# Antibody variants against a YueH-like protein

The target is a YueH-like protein from Bacillaceae.

Target sequence: MKTRKSVVDGHELKIFLHENKKEELVLIAIPELEWSYALTYEEISNDFALLTESRMKERGIDSHEAAGFALRLLQWIREM

Starting antibody Fv, with heavy (HC) and light (LC) chains each numbered sequentially: VH: EVTLKESGPALVKPTQTLTLTCTFSGFSLNNAVVYVGWIRQPPGKALEWLANILSSDIKYYNPSLKNRLTISKDTSKNQVVLTMTNMDPVDTATYYCARGEELNFDVWGQGTMVTVSS VL: DIQMTQSPSSLSASVGDRVTITCLASEDIYGELAWYQQKPGKAPKLLIYAADKLQSGVPSRFSGSGSGTDYTLTISSLQPEDFATYYCQQTNITKTTFGGGTKVEIK

Predicted complex (target, then binder):
Amino acid sequence: MKTRKSVVDGHELKIFLHENKKEELVLIAIPELEWSYALTYEEISNDFALLTESRMKERGIDSHEAAGFALRLLQWIREM
Amino acid sequence: EVTLKESGPALVKPTQTLTLTCTFSGFSLNNAVVYVGWIRQPPGKALEWLANILSSDIKYYNPSLKNRLTISKDTSKNQVVLTMTNMDPVDTATYYCARGEELNFDVWGQGTMVTVSS
Amino acid sequence: DIQMTQSPSSLSASVGDRVTITCLASEDIYGELAWYQQKPGKAPKLLIYAADKLQSGVPSRFSGSGSGTDYTLTISSLQPEDFATYYCQQTNITKTTFGGGTKVEIK
């Protein structure tokens, strides 16, 4: 399991990432957003970046900061 | 093959507005992980990032220059346009556009030299 | 804003030497760092992304390492074609910044 930290729009986020290769999943948890997601390999895409951005906006994060973080998260997932 | 090409005036007078066009091919600004950025380099000096534009039309600007910069896109023409106001001789540089994918500028244009002088 | 301090600003080395270039961030950048090579009169070329990932088509003598604020580009055995200026970049696309560059001259 990998842990990342990021400051987004003044919010300090802790990101937990775990790959389950047997089930072809990436588990993502961001407690400060009260959010977790089980991402299939098919879902590792542009659509997941948009989903992340949407969740952050729901939590009141500025849209410019949210879009930037979504790209960072997607790159972290692809690095696994 | 992905390519980008910068076009615009080679010479601009002080106080004038610079308009640069990036024309690209081999990709489209149609997904969230691809963007176009502008970077400049004064002769013999370091690279300086200017602006990014995402397919969603979200824009980011270098904070030290944000009052002088405007970035826009025309997706039907595969073009991104940078406008920089109140040009000064210190703005003399080679201007690059580049494709970003996720976090990195993986393909660059050849650059265009812009000289600012009377 | 995150400032990137590159060192040295220039160096001279012989073919076959091991070359190390450092990049220091003013705050933790969590491995979000790229390295670019630029030859005179040419556009920059991406070498390393995510601090330690080699871009496709880049020779394996190039490697990146580091974490937190301290990052390193290493050329394990310098070749004549490696004569260039090297730039690091912290890759937060909302406010990205480049280092000042390191000019590598072959003696």

All structures and outcomes are computed rather than measured, and changes in binding reflect how a structure predictor rates each interface.

## The CDR loops along the target's helices

The first mutant combines HC V33A and HC N104A, and it ranks lower than the starting design, our initial reference. In the reference, HC V33 in CDR-H1 rests against target L71, and HC N104 in CDR-H3 hydrogen-bonds to target Q75. With both shortened to alanine, the antibody cannot be placed reliably, and neither edit can be blamed alone.

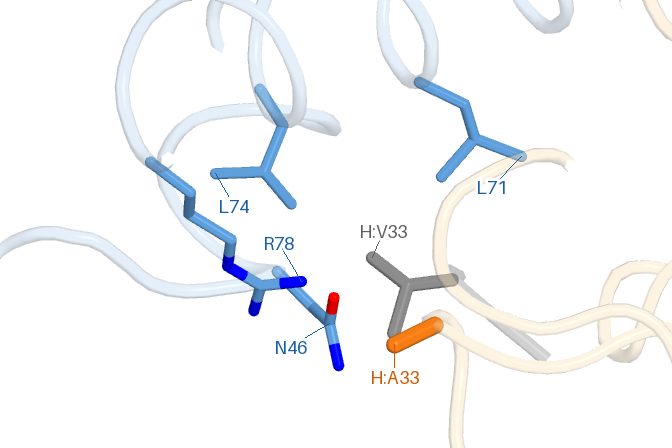
HC V33A near target N46, L71, L74 and R78, with the old side chain in gray, the new one in orange and target residues in blue. Only one of the repeated predictions is pictured each time, with dashes for its possible hydrogen bonds; the text counts only contacts that most of the models share.

HC N104F leaves predicted binding about the same, so the reference stays. Phenylalanine gives up the hydrogen bond and only grazes target Q75, while LC N92 gains contact with target R72. The bond itself seems dispensable, at least when a large side chain takes its place.

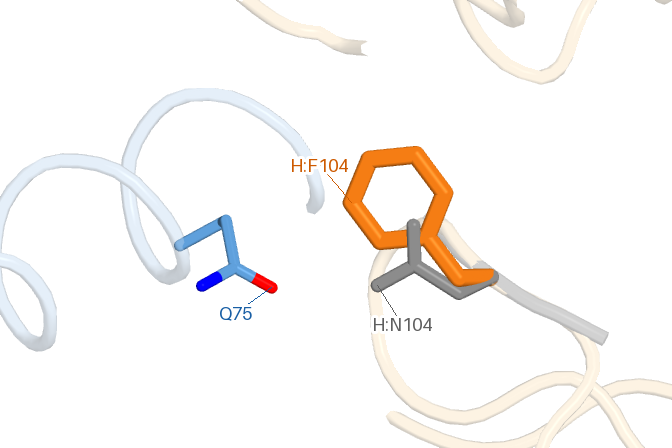
HC N104F beside target Q75.

With HC N31G, predicted binding is weaker. This CDR-H1 asparagine lies against target N46, and the glycine mutant has no dependable placement. Glycine both removes the side chain and frees the backbone, so either lost packing or a looser loop could be responsible.

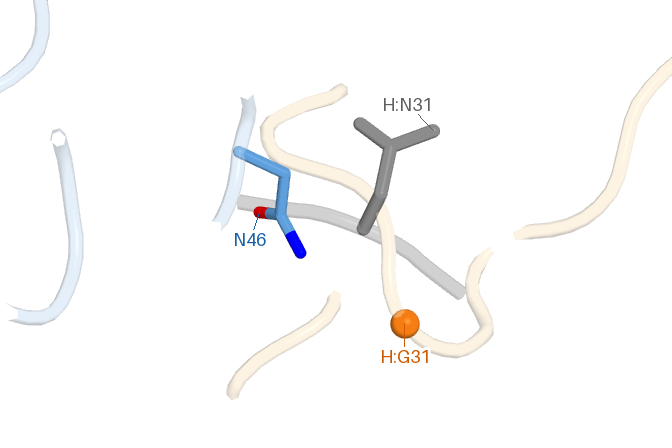
HC N31G near target N46, with the mutant overlaid on the reference pose.

HC A32H ranks about level with the reference and is not kept. Alanine contacts target L50, and histidine retains that contact while also reaching target N46. There appears to be room for a ring here, though filling it brings no clear benefit.

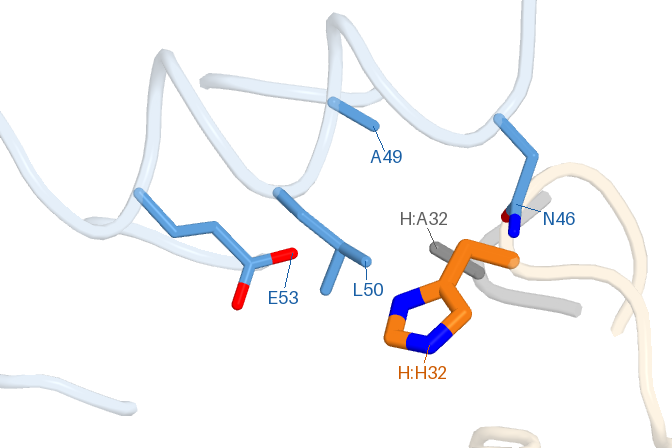
HC A32H among target N46, A49, L50 and E53.

LC I93P, in CDR-L3, improves the modelled interface and becomes the reference. Isoleucine touches target G68 and L71, whereas proline touches only L71, so the contacts do not explain the gain. Proline restricts the backbone and may hold the loop in a suitable shape.

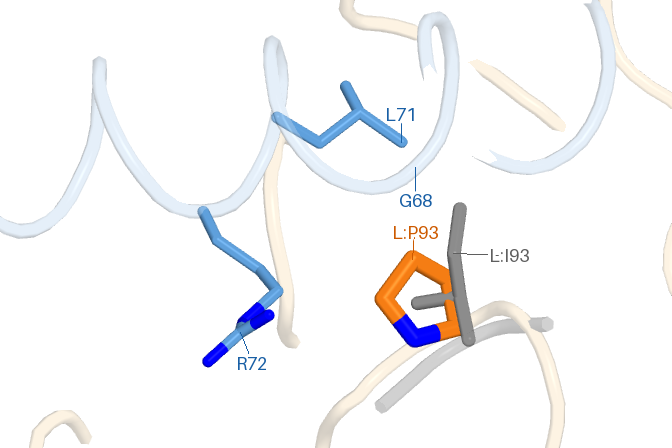
LC I93P near target G68, L71 and R72.

Pairing HC N104G with LC Y49W gives a far poorer predicted binder. Glycine removes the amide that bonds to target Q75, and tryptophan enlarges a framework residue that only brushes that same glutamine. The resulting complex is too uncertain to read new contacts from, and this mutant cannot separate the two effects.

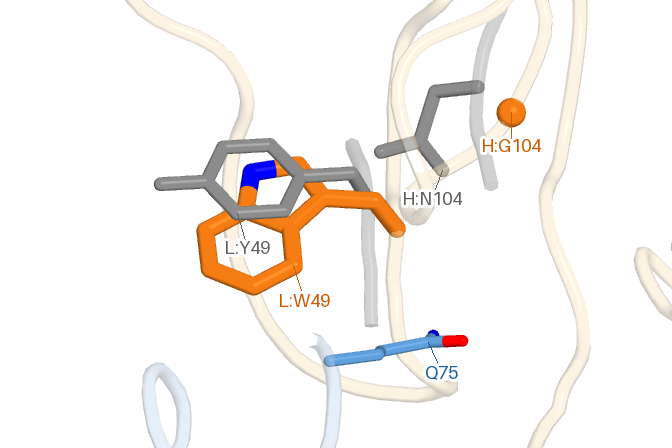
HC N104G and LC Y49W around target Q75.

Pairing HC V33A with HC E102L makes predicted binding stronger, and both edits join the reference. HC V33 sits against target L71 and L74, while alanine only skims target N46 and L71. In CDR-H3, HC L102 keeps the glutamate's contacts with target L74, Q75 and R78 but gives up its salt bridge to R78.

Leucine plausibly suits this patch, because even glutamine and arginine offer nonpolar carbon stems. Still, neither edit is tested alone, and HC V33A also appears in the lower-ranked first mutant, so the credit belongs to the pair.

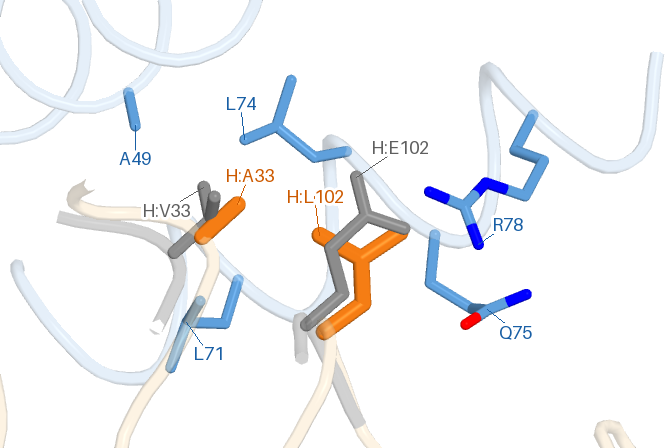
HC E102L and HC V33A with target A49, L71, L74, Q75 and R78.

## CDR-H2 and target H64

HC I58L and HC Y60L together rank far lower. In the reference, both residues lean on target H64, and HC Y60 also hydrogen-bonds to the target backbone at H64 and G68. In the mutant, HC L58 shifts to target A67, while HC L60 still touches H64 but has no hydroxyl for those bonds.

The light chain responds too: LC P93 and LC T94 gain contact with target G68 and H64, respectively, and LC E32 loses its hydrogen bond to target W76. Losing the tyrosine is a plausible cause of the drop, but the other edit may contribute.

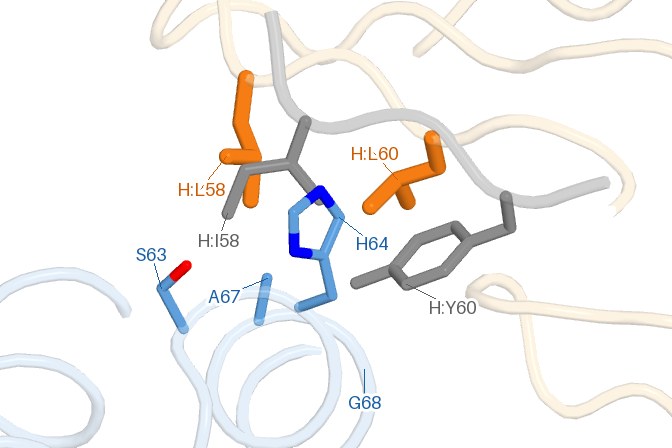
HC Y60L and HC I58L beside target S63, H64, A67 and G68.

On its own, HC I58M weakens predicted binding. Methionine still meets target H64, and HC A32 gains packing against target N46, but HC Y60 loses its bond to the backbone of target G68. The branched, less flexible isoleucine may help position the nearby tyrosine.

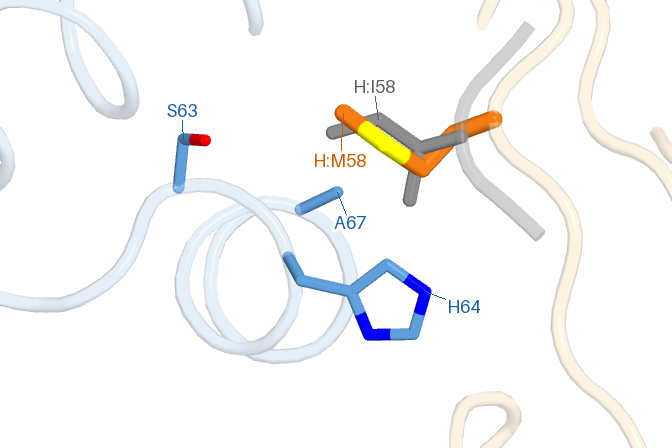
HC I58M beside target S63, H64 and A67.

## Around target R72 and the R4 strand

With HC A32S and HC L103R, the modelled interface deteriorates sharply. In the reference, the HC A32 backbone bonds to target N46, and HC L103 nestles against target L71, R72 and Q75. No trustworthy arrangement emerges for the mutant. Arginine is the likelier culprit, since it brings positive charge next to target R72 and HC position 32 tolerates histidine, but the serine is not tested separately.

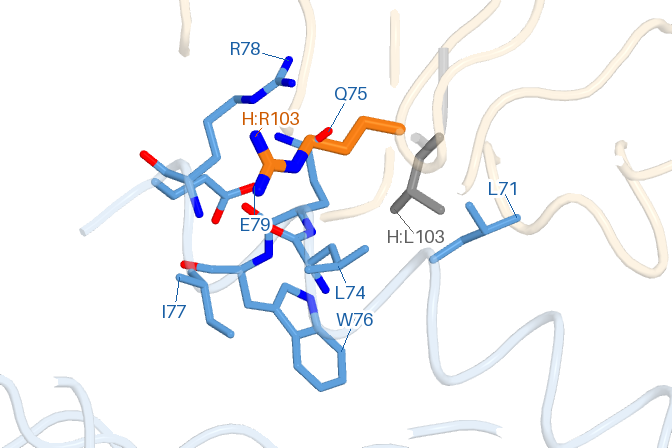
HC L103R near target L71, L74, Q75 and R78, with the mutant overlaid on the reference pose.

LC E32W, in CDR-L1, is a poorer predicted binder. Glutamate forms a salt bridge with target R72 and a hydrogen bond with target W76. Tryptophan lies against both but makes neither bond, which suggests that bulk cannot replace this polar pairing. The HC A32 bond to target N46 and the LC A50 contact with target E79 also disappear.

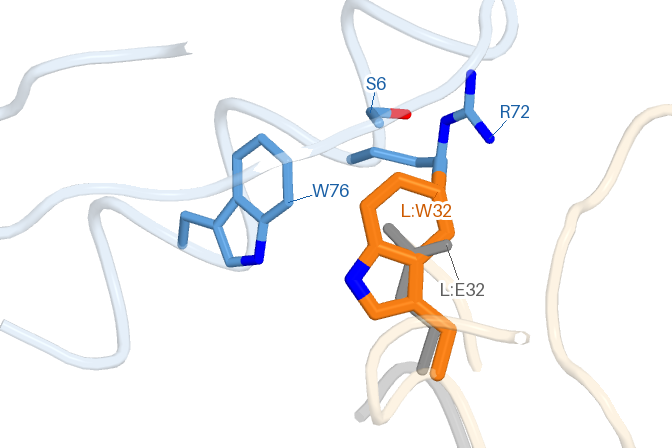
LC E32W with target S6, R72 and W76.

The CDR-L3 mutant LC T94Y ranks lower. Threonine makes only glancing contact with target H64 and G68, whereas tyrosine settles against target E65. These contacts offer no clear reason for the decline.

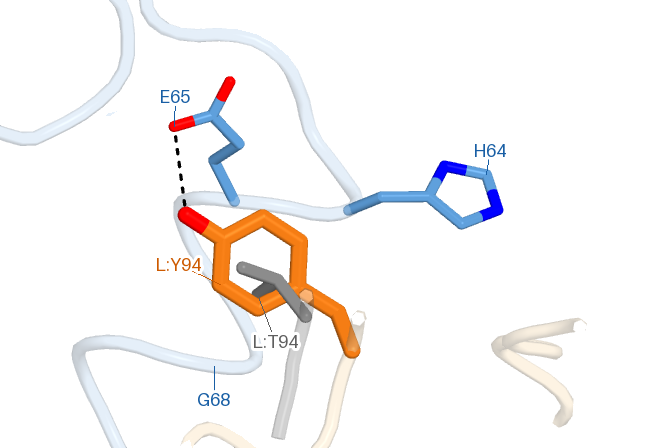
LC T94Y near target H64, E65 and G68.

For LC E32R combined with LC P93A, predicted binding is far weaker. The edits remove the glutamate that bonds to target R72 and W76 and the proline that touches target L71, and the antibody's position becomes uncertain. Repulsion between LC R32 and target R72 is a reasonable explanation, though a more flexible CDR-L3 could add to it.

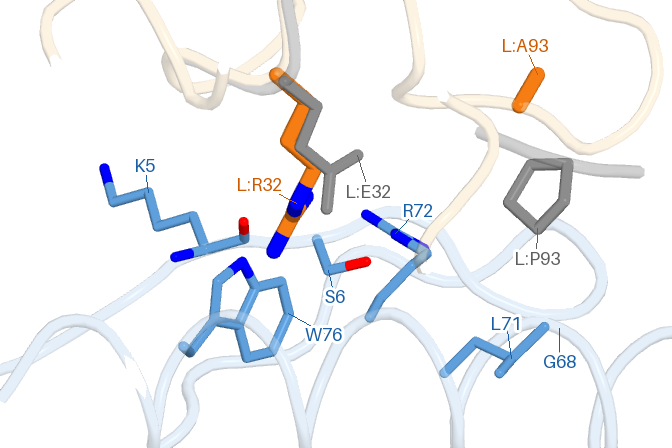
LC E32R and LC P93A near target G68, L71, R72 and W76, with the mutant overlaid on the reference pose.

LC Y30D ranks higher and is carried into the reference. The CDR-L1 tyrosine rests against target K5, whereas aspartate engages target R4, on a strand, through a salt bridge and a backbone hydrogen bond. A small acid appears to suit this basic stretch better than an aromatic ring does.

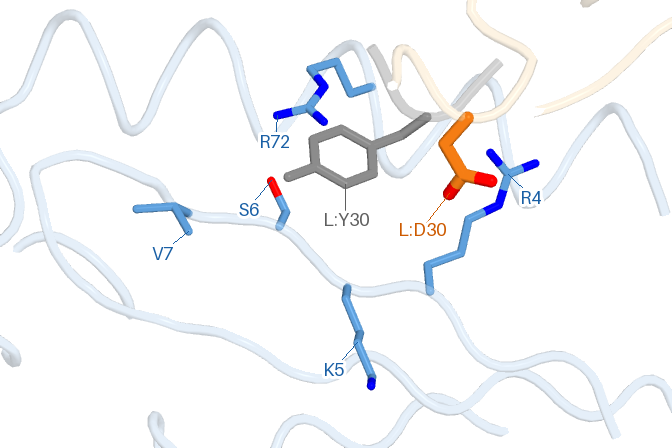
LC Y30D with target R4, K5, S6, V7 and R72.

Made on this new reference, LC E32W ranks far lower. Tryptophan contacts target R72, Q75 and W76 but again forfeits the glutamate's polar bonds. Although HC K59 gains a backbone hydrogen bond to target H64, HC L54 leaves target L71, and LC D30 loses its salt bridge and hydrogen bond to target R4. The penalty may be larger this time because the edit also disrupts the neighboring aspartate's pairing.

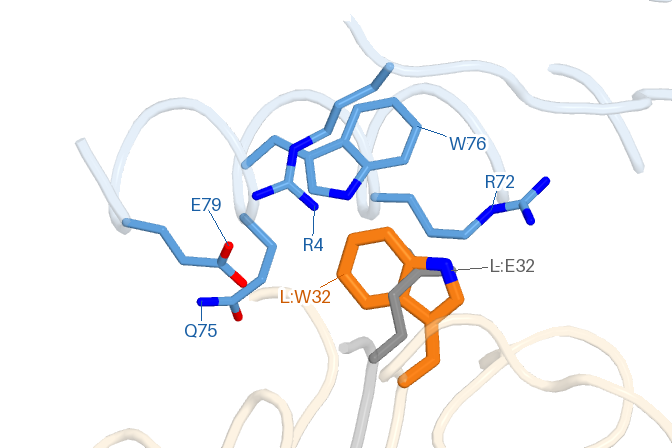
LC E32W among target R4, R72, Q75, W76 and E79.

## CDR-H3 at target Q75 and R78

HC L102Q makes the modelled interface deteriorate. Glutamine touches target L74, Q75 and R78 just as leucine does, but the adjacent HC E101 loses its salt bridge to R78. This single edit supports a preference for a nonpolar side chain at HC position 102, perhaps partly through how it positions its neighbor.

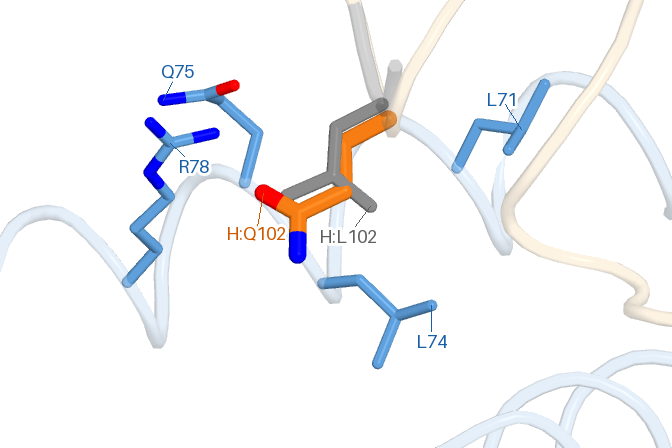
HC L102Q with target L71, L74, Q75 and R78.

HC N104G alone yields a far poorer predicted binder. Glycine loses the bond to target Q75 and makes no consistent target contact. HC L103 gains a backbone bond to Q75 but slips off target L71. A new HC N30 backbone bond to target N46 and an LC N92 contact with target R72 do not compensate. Since phenylalanine is tolerated here in the starting design, the likelier problem is lost side-chain support or a looser loop, rather than the missing hydrogen bond alone.

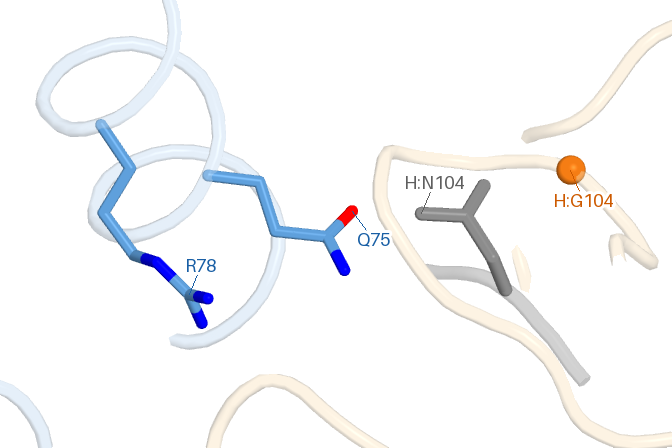
HC N104G near target Q75 and R78.

## The interface as a whole

The best design overall carries HC V33A, HC E102L, LC Y30D and LC I93P. It ranks far higher than the starting design, and its interface is predicted with confidence.

Final sequence: VH: EVTLKESGPALVKPTQTLTLTCTFSGFSLNNAAVYVGWIRQPPGKALEWLANILSSDIKYYNPSLKNRLTISKDTSKNQVVLTMTNMDPVDTATYYCARGELLNFDVWGQGTMVTVSS VL: DIQMTQSPSSLSASVGDRVTITCLASEDIDGELAWYQQKPGKAPKLLIYAADKLQSGVPSRFSGSGSGTDYTLTISSLQPEDFATYYCQQTNPTKTTFGGGTKVEIK

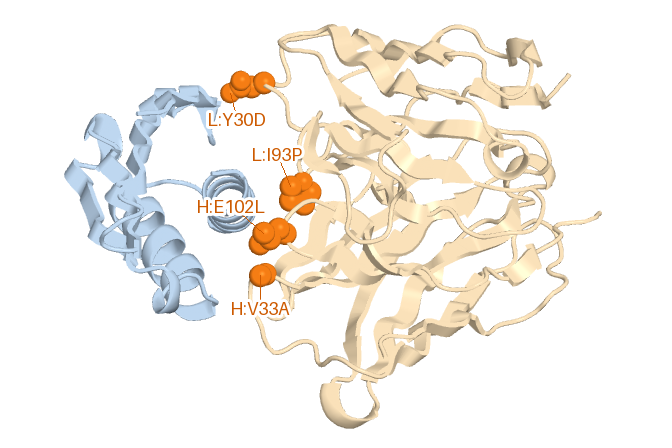
The whole final complex, with the target in pale blue, the binder in pale orange and the side chains that differ from the start as orange spheres.

The predictions favor nonpolar packing along the target helix from L71 to R78, supplied by HC L102, HC L103 and LC P93. Around that patch, they favor acids facing the target's arginines: LC D30 at R4, and LC E32 at R72, where it also bonds to target W76. HC E101 pairs similarly with target R78, though it is never edited.

They also favor keeping HC I58 and HC Y60 at target H64, HC N31 at target N46, and a side chain such as asparagine or phenylalanine at HC position 104. The evidence for HC A33, HC Y60 and HC L103 comes only from paired edits and is less certain.

The predicted rankings argue against glycine at HC positions 31 and 104, methionine at HC 58, glutamine at HC 102, tryptophan at LC 32 and tyrosine at LC 94. More tentatively, they argue against placing positive charge beside target R72.